# Mutating a minibinder against a phage tail protein

The target was a phage tail protein from Sphingobium.

Target sequence: MAKLASKSFLLSQKPRSSELFIPEWDATVRLEAFTVERRIAFISVLQENAEAIRLHKEDPTNHPAVDQLDEALVGLVYSIVDANGNLMFDLSDIPQLKGLPYTQIQHIYLHMVSLSYANGDIVRDVEAEKKG

Starting binder: SLADLIDMFKDTIPDETLLEYAEAYWLMKVDFAATTGNKLAKGPEKVTKVNRELLKDLIDKAIEAGDDLQNLKEEVKARQ

In silico complex, binder last:
Amino acid sequence: MAKLASKSFLLSQKPRSSELFIPEWDATVRLEAFTVERRIAFISVLQENAEAIRLHKEDPTNHPAVDQLDEALVGLVYSIVDANGNLMFDLSDIPQLKGLPYTQIQHIYLHMVSLSYANGDIVRDVEAEKKG
Amino acid sequence: SLADLIDMFKDTIPDETLLEYAEAYWLMKVDFAATTGNKLAKGPEKVTKVNRELLKDLIDKAIEAGDDLQNLKEEVKARQ
Repeated sequence: MAKLASKSFLLSQKPRSSELFIPEWDATVRLEAFTVERRIAFISVLQENAEAIRLHKEDPTNHPAVDQLDEALVGLVYSIVDANGNLMFDLSDIPQLKGLPYTQIQHIYLHMVSLSYANGDIVRDVEAEKKG
Repeated sequence: SLADLIDMFKDTIPDETLLEYAEAYWLMKVDFAATTGNKLAKGPEKVTKVNRELLKDLIDKAIEAGDDLQNLKEEVKARQ
């Protein structure tokens, strides 16, 4: 039977990582699956952006216009890492990231989503809910 | 949209990889909806063992649901 994990063992666990070769760039991008913190940051940033856009549309006098954040770029901000597993970008880099080629960004994003959600915990949660 | 993403890569990425991408993308959208309070948490039935035909069905559903999630979310809110 598997041993009971200690606190230090659990806290040392790292997210799955993957390296994706981009032939058009002759370069490799390193990705990590979302950690607990990065998952909620990804969702929260997009939700807050969508809400801000909605509020401006409904009441522009009291709610300033904001730019729509691109889902793929926000996802990559929380998943592209350097060799040490540190995030390479933050949200302030998005204006410059917008200049990158769309097709490759979308490919990297789909791969990251697969890395984070394949064999997905969400699918298991739906089945558990259905049984209950 | 997921449909646009699938169309973009259908000729350059193998079908099996695209199916895996589409399933994962659908699961991410379900996660997003569940986390933000959307009642769509009962999306496509989870498959504990995925095969190609089930992945194709899930991709078709994810494409449809991905385009409709915001509309469904607003419709549920309007009925509250």

Every structure here, and every gain, loss or tie in binding, was a computational estimate rather than a measurement.

## Design 1: A24→E, E45→A, K46→E

A24, in the binder's second helix, sat against target V113, S114 and Y117, while loop residues E45 and K46 made no lasting contact. Following these mutations, the binder was predicted to bind far more weakly. No reliable complex emerged. A charged glutamate may have fitted poorly at 24, though it was not tested alone.

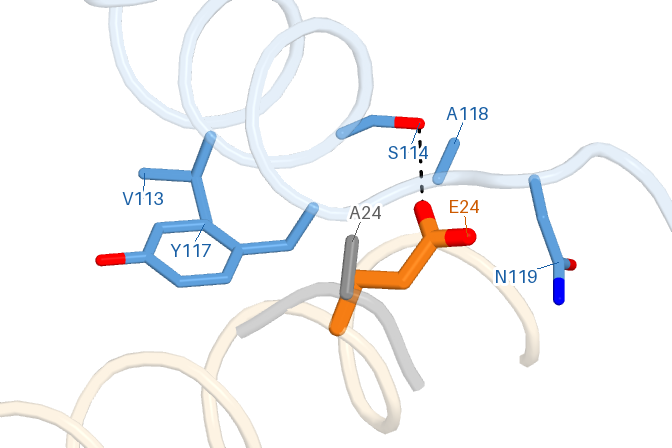
A24→E beside target V113, S114, Y117, A118 and N119, with the old side chain gray, the new one orange and target residues blue. Only one of the repeated predictions is pictured each time, with dashes for its possible hydrogen bonds; the description keeps to bonds found in a majority of the models.

## Design 2: A24→L

The same alanine alone became leucine. The bottom line was much poorer predicted binding. The binder could not be placed reliably, suggesting that even an uncharged side chain could be too bulky here.

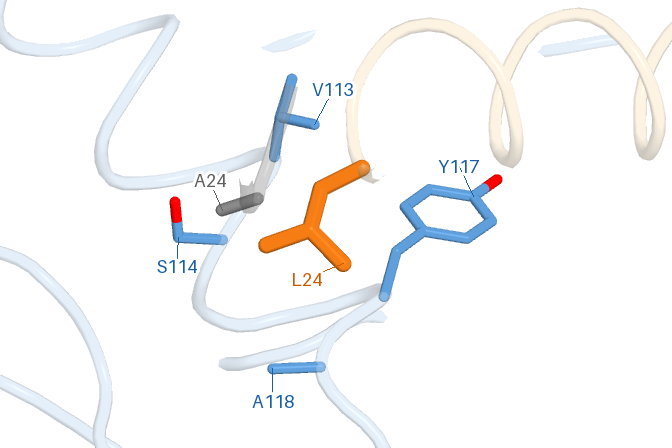
A24→L with target V113, S114, Y117 and A118.

## Design 3: Y21→I

Binder Y21, in helix 2, lay against target H107, L110, H111 and S114, hydrogen-bonding to H111. The isoleucine variant's predicted affinity came out behind that of the current lead, still the starting binder. Its placement was uncertain, perhaps because isoleucine lacks both tyrosine's broad ring and its hydroxyl.

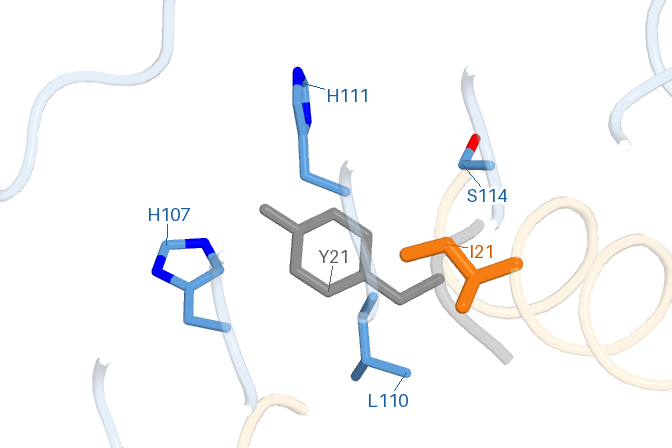
Y21→I with target H107, L110, H111 and S114.

## Design 4: N71→D

Binder N71, in helix 3, had no consistent target contact. Against the current lead, N71→D likely tied on predicted binding. The binder shifted, but the aspartate also found no partner, which may explain why its charge mattered little.

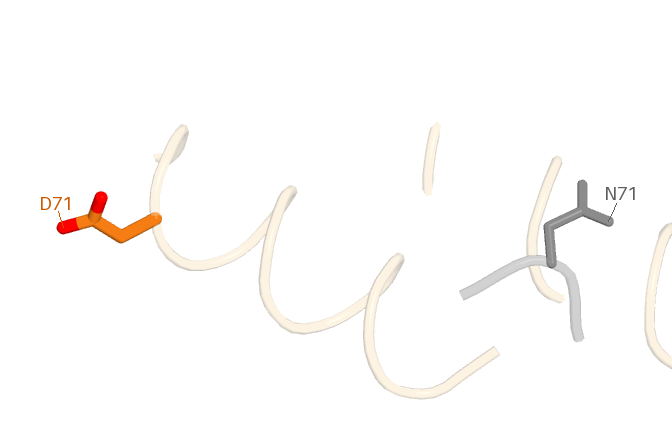
N71→D, with the old binder overlaid on the new pose.

## Design 5: L5→Q, A24→T, K46→I

Binder L5, in helix 1, touched target Q106 and L110. A24 faced target V113, S114 and Y117, and K46 was unengaged. Carrying these mutations, the binder formed a modelled interaction that roughly matched the lead's.

The binder moved, bringing its Y25 against target Y109. Q5 kept only target L110, while T24 kept all three of alanine's partners. Threonine was apparently compact enough to fit.

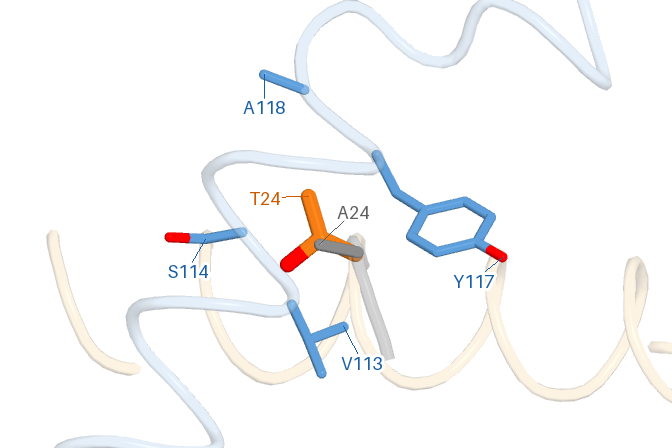
A24→T with target V113, S114, Y117 and A118.

## Design 6: K42→N

K42, at the end of binder helix 2, made no lasting target contact. For the complex, K42→N was predicted to be about affinity-neutral. The pose changed, but asparagine stayed unengaged too, so the lysine's charge seemed dispensable.

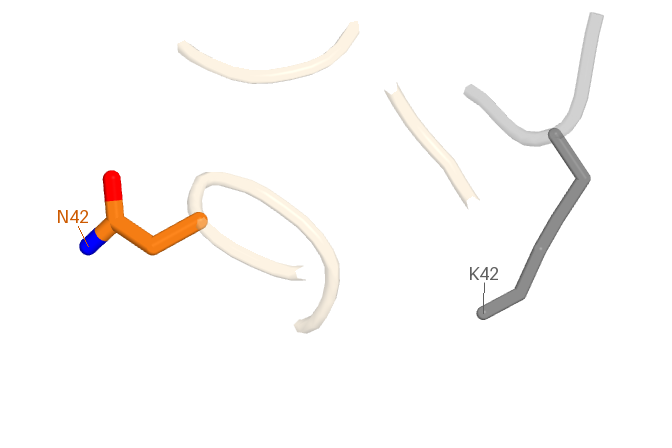
K42→N, with the old binder overlaid on the new pose.

## Design 7: A41→G

Neighbouring binder residue A41 also lacked a regular target partner. Following A41→G, the binder was expected to bind about as strongly as before. Glycine found no partner either, and a shift that brought binder A24 against target A118 gave no evident benefit.

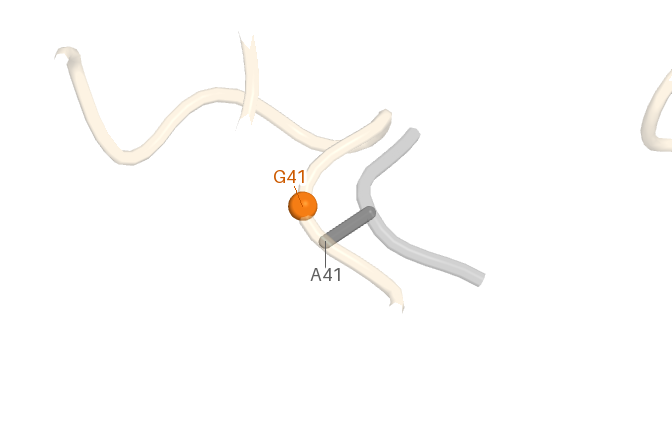
A41→G, with the old binder overlaid on the new pose.

## Design 8: Y21→S, A24→K, T48→F

Binder Y21 and A24 lay along the target helix from H107 to Y117, while loop residue T48 had no stable contact. The predicted bottom line was far poorer binding. No dependable complex formed in the model. Losing the ring at 21 and crowding 24 were both plausible causes, given designs 2 and 3.

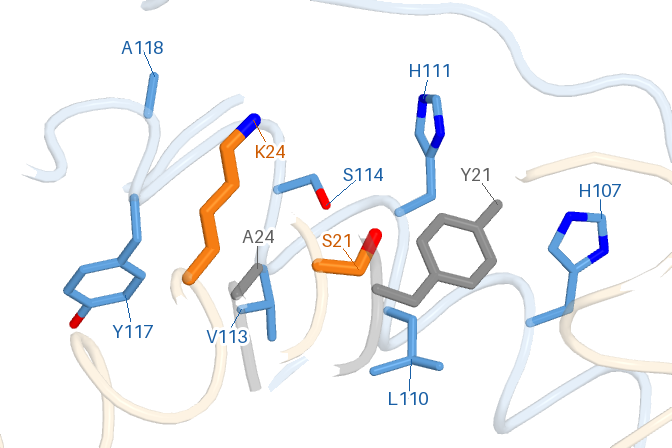
A24→K and Y21→S with target H107, L110, H111, V113, S114, Y117 and A118.

## Design 9: K29→F

K29, in binder helix 2, formed a salt bridge with target E71. The variant's computed affinity came out far ahead, making it the current lead.

Phenylalanine only grazed E71, but the binder resettled. Its A24, M28 and F32 gained contacts with target A118, Y109 and F42, respectively, while T36 lost its packing against target Q47. The gain may have come from this wider repacking more than from the new ring's own contacts.

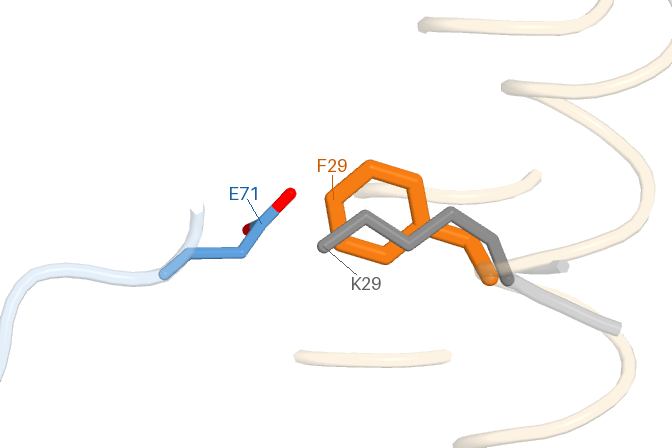
K29→F with target E71.

## Design 10: L27→I, N51→L, L54→V

Binder L27, in helix 2, brushed target Y117. In helix 3, N51 brushed target E51, and L54 rested on target A50 and E51. Against the current lead, the trio likely lost on predicted binding, by a wide margin.

In the shifted complex, I27 leaned on Y117, but positions 51 and 54 disengaged, and binder L5 and K46 lost target L110 and L55. A loosened helix 3 may have contributed, though no mutation was isolated.

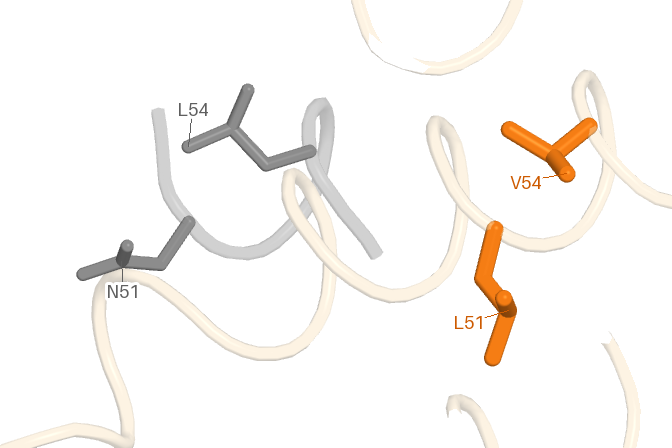
L54→V and N51→L, with the old binder overlaid on the new pose.

## Design 11: L27→R

Here only binder L27, at the fringe of target Y117, changed. Carrying arginine, the binder formed a predicted interaction about as strong as the lead's. The longer side chain reached target Y117 and N119, but binder A24 lost target A118, possibly cancelling any gain.

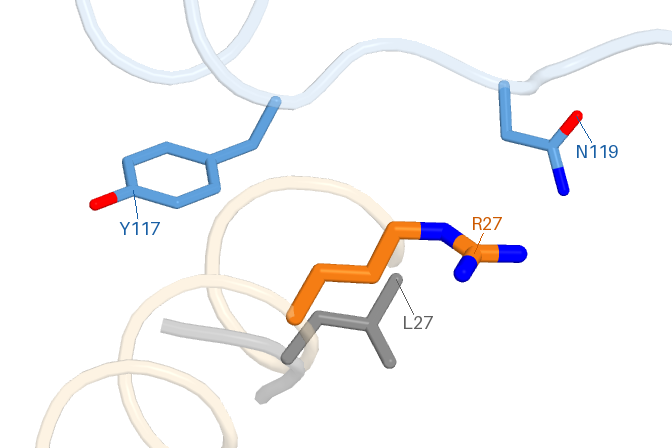
L27→R with target Y117 and N119.

## Design 12: A24→G

In the lead, A24 pressed against target V113, S114, Y117 and A118. For the complex, A24→G was computed to enhance affinity, and this design became the current lead.

Glycine only skimmed those residues. However, binder Y21 gained a hydrogen bond to target H107, and binder E23 gained contact with target A118 and a hydrogen bond to the backbone of target N119. Removing the methyl group probably let the helices settle closer.

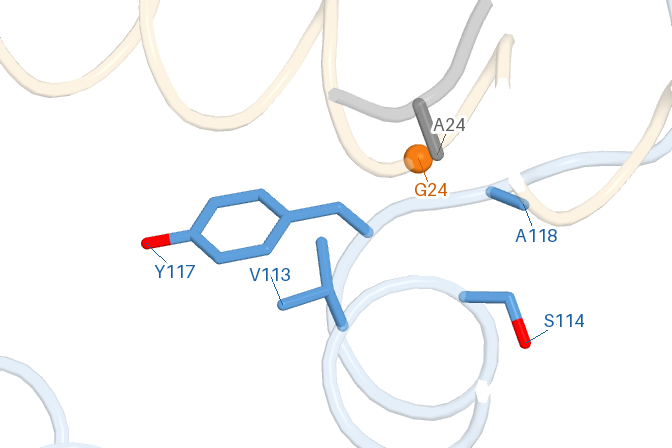
A24→G with target V113, S114, Y117 and A118.

## Design 13: L5→R, E23→L, L27→F

Binder L5 touched target Q106 and L110, and L27 touched target Y117. E23, in helix 2, hydrogen-bonded to the target backbone at N119, G120 and D121, despite D121's nearby negative charge. Following these mutations, the binder was predicted to bind more weakly.

R5 kept L110 and hydrogen-bonded to Q106, and F27 kept Y117, but L23 retained only target A118. Leucine's side chain cannot form hydrogen bonds, making it a plausible but unproven culprit.

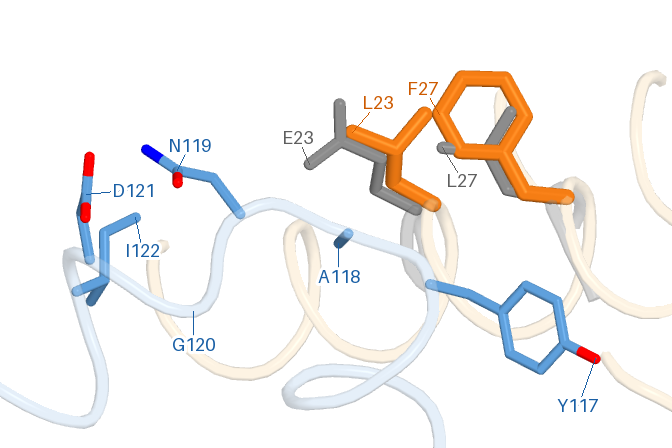
E23→L and L27→F with target Y117, A118, N119, G120, D121 and I122.

## Design 14: F29→K, T36→F, G43→N

In binder helix 2, F29 grazed target E71 and T36 grazed target Q47. Loop residue G43 had no regular partner. The bottom line was improved predicted binding, and all three mutations entered the current lead.

K29 restored the salt bridge, F36 lay against Q47, and N43 stayed unengaged. The backbone of binder F32 gained a hydrogen bond to Q47, and binder V50 traded target E51 for E58. The ring at 36 may have covered Q47 better, but no single mutation could be credited. The contacts did not explain why both removing and restoring K29 accompanied gains.

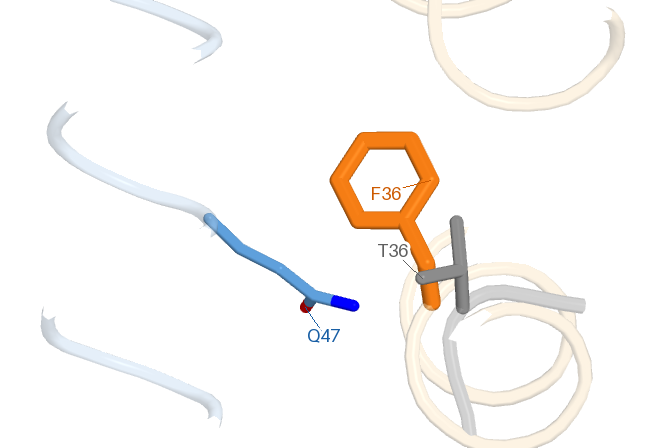
T36→F with target Q47.

## Design 15: I13→L, K29→R, L69→I

Binder loop residue I13 touched target H107, K29 paired with target E71, and L69, in helix 3, touched target I122. The variant's modelled affinity came out about even with the lead's. All three contacts survived, probably because each swap preserved charge or hydrophobic character.

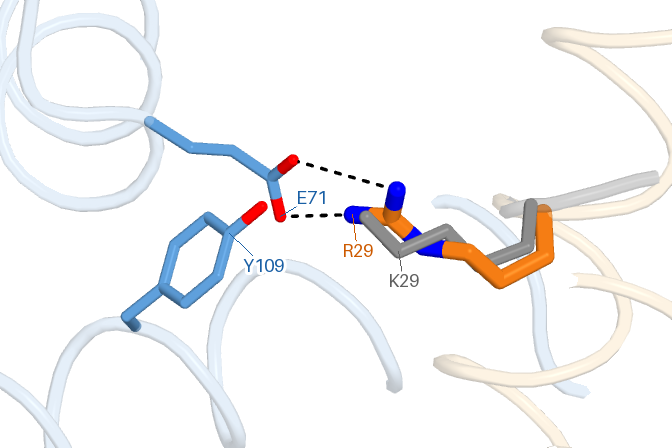
K29→R with target E71 and Y109.

## Design 16: L27→P, F36→Y, Q80→F

Binder L27, F36 and terminal Q80 rested on target Y117, Q47 and K130, respectively. Against the current lead, this set likely lost heavily on predicted binding. No trustworthy pose emerged. Proline lacks the backbone hydrogen that a helix relies on and may have distorted helix 2, though the other mutations could have contributed.

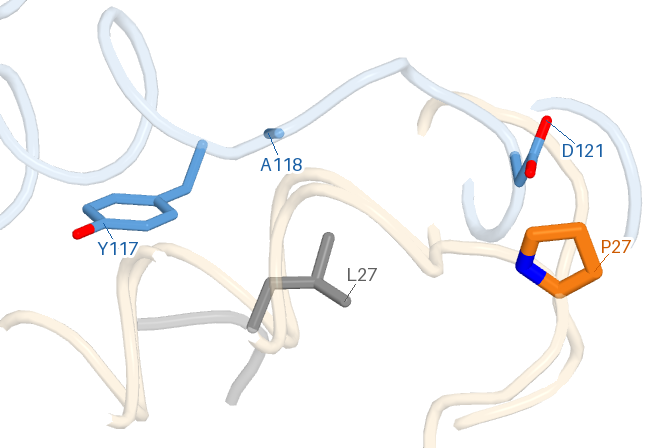
L27→P overlaid on the earlier design's pose, with target Y117, A118 and D121.

## Design 17: L69→P

L69, in binder helix 3, sat against target I122. Carrying proline there, the binder formed a far weaker predicted interaction than the lead. That contact vanished, as did those of binder E16 and L19 with target V123 and V126, and the hydrogen bond from binder F32 to target Q47. Proline probably disturbed helix 3 and its neighbour.

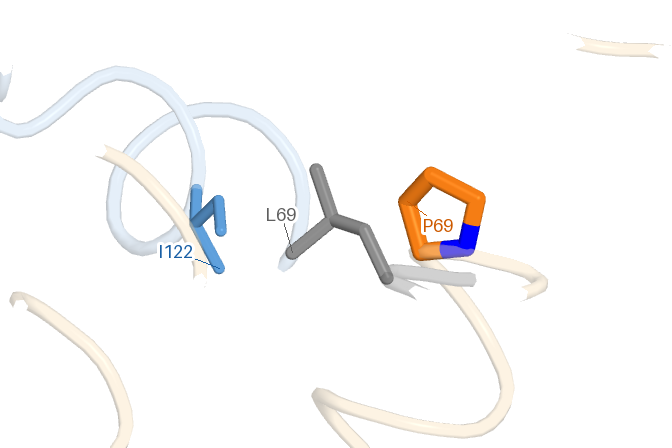
L69→P with target I122.

## What this target wants from a binder

Design 14 was the best overall, with far better predicted binding than the start. Its net changes were A24→G, T36→F and G43→N.

Final binder: SLADLIDMFKDTIPDETLLEYAEGYWLMKVDFAATFGNKLAKNPEKVTKVNRELLKDLIDKAIEAGDDLQNLKEEVKARQ

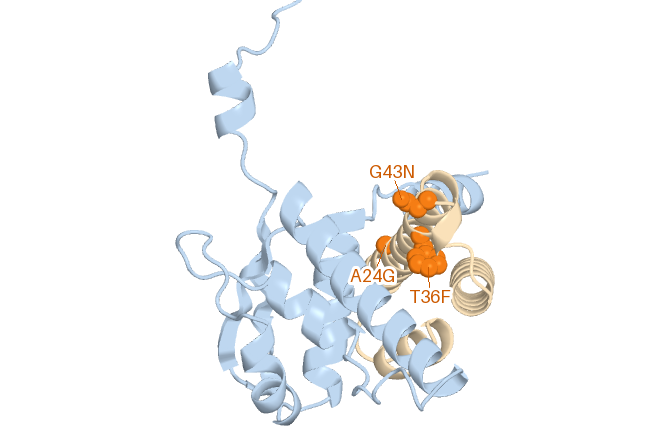
The final complex, with the target pale blue, the binder pale orange and side chains that differ from the start as orange spheres.

The predictions favored an interface built around binder helix 2. They preferred tyrosine at 21 for the target's H107 and H111, and glycine at 24, where space seemed tight. Combined mutations gave more tentative support to glutamate at 23 for the target's loop backbone and phenylalanine at 36 for target Q47. Position 29 accepted lysine, arginine or phenylalanine, depending on context.

Hydrophobic binder residues L5, F9, M28, F32, L54 and L69 supplied packing, and D31 and D57 formed salt bridges with target R39 and R54, although most of these were never varied. Mutations confined to non-contacting positions changed little. The predictions argued against long side chains at 24, losing the ring at 21, loosening helix 3 from the target, and placing proline within either long helix.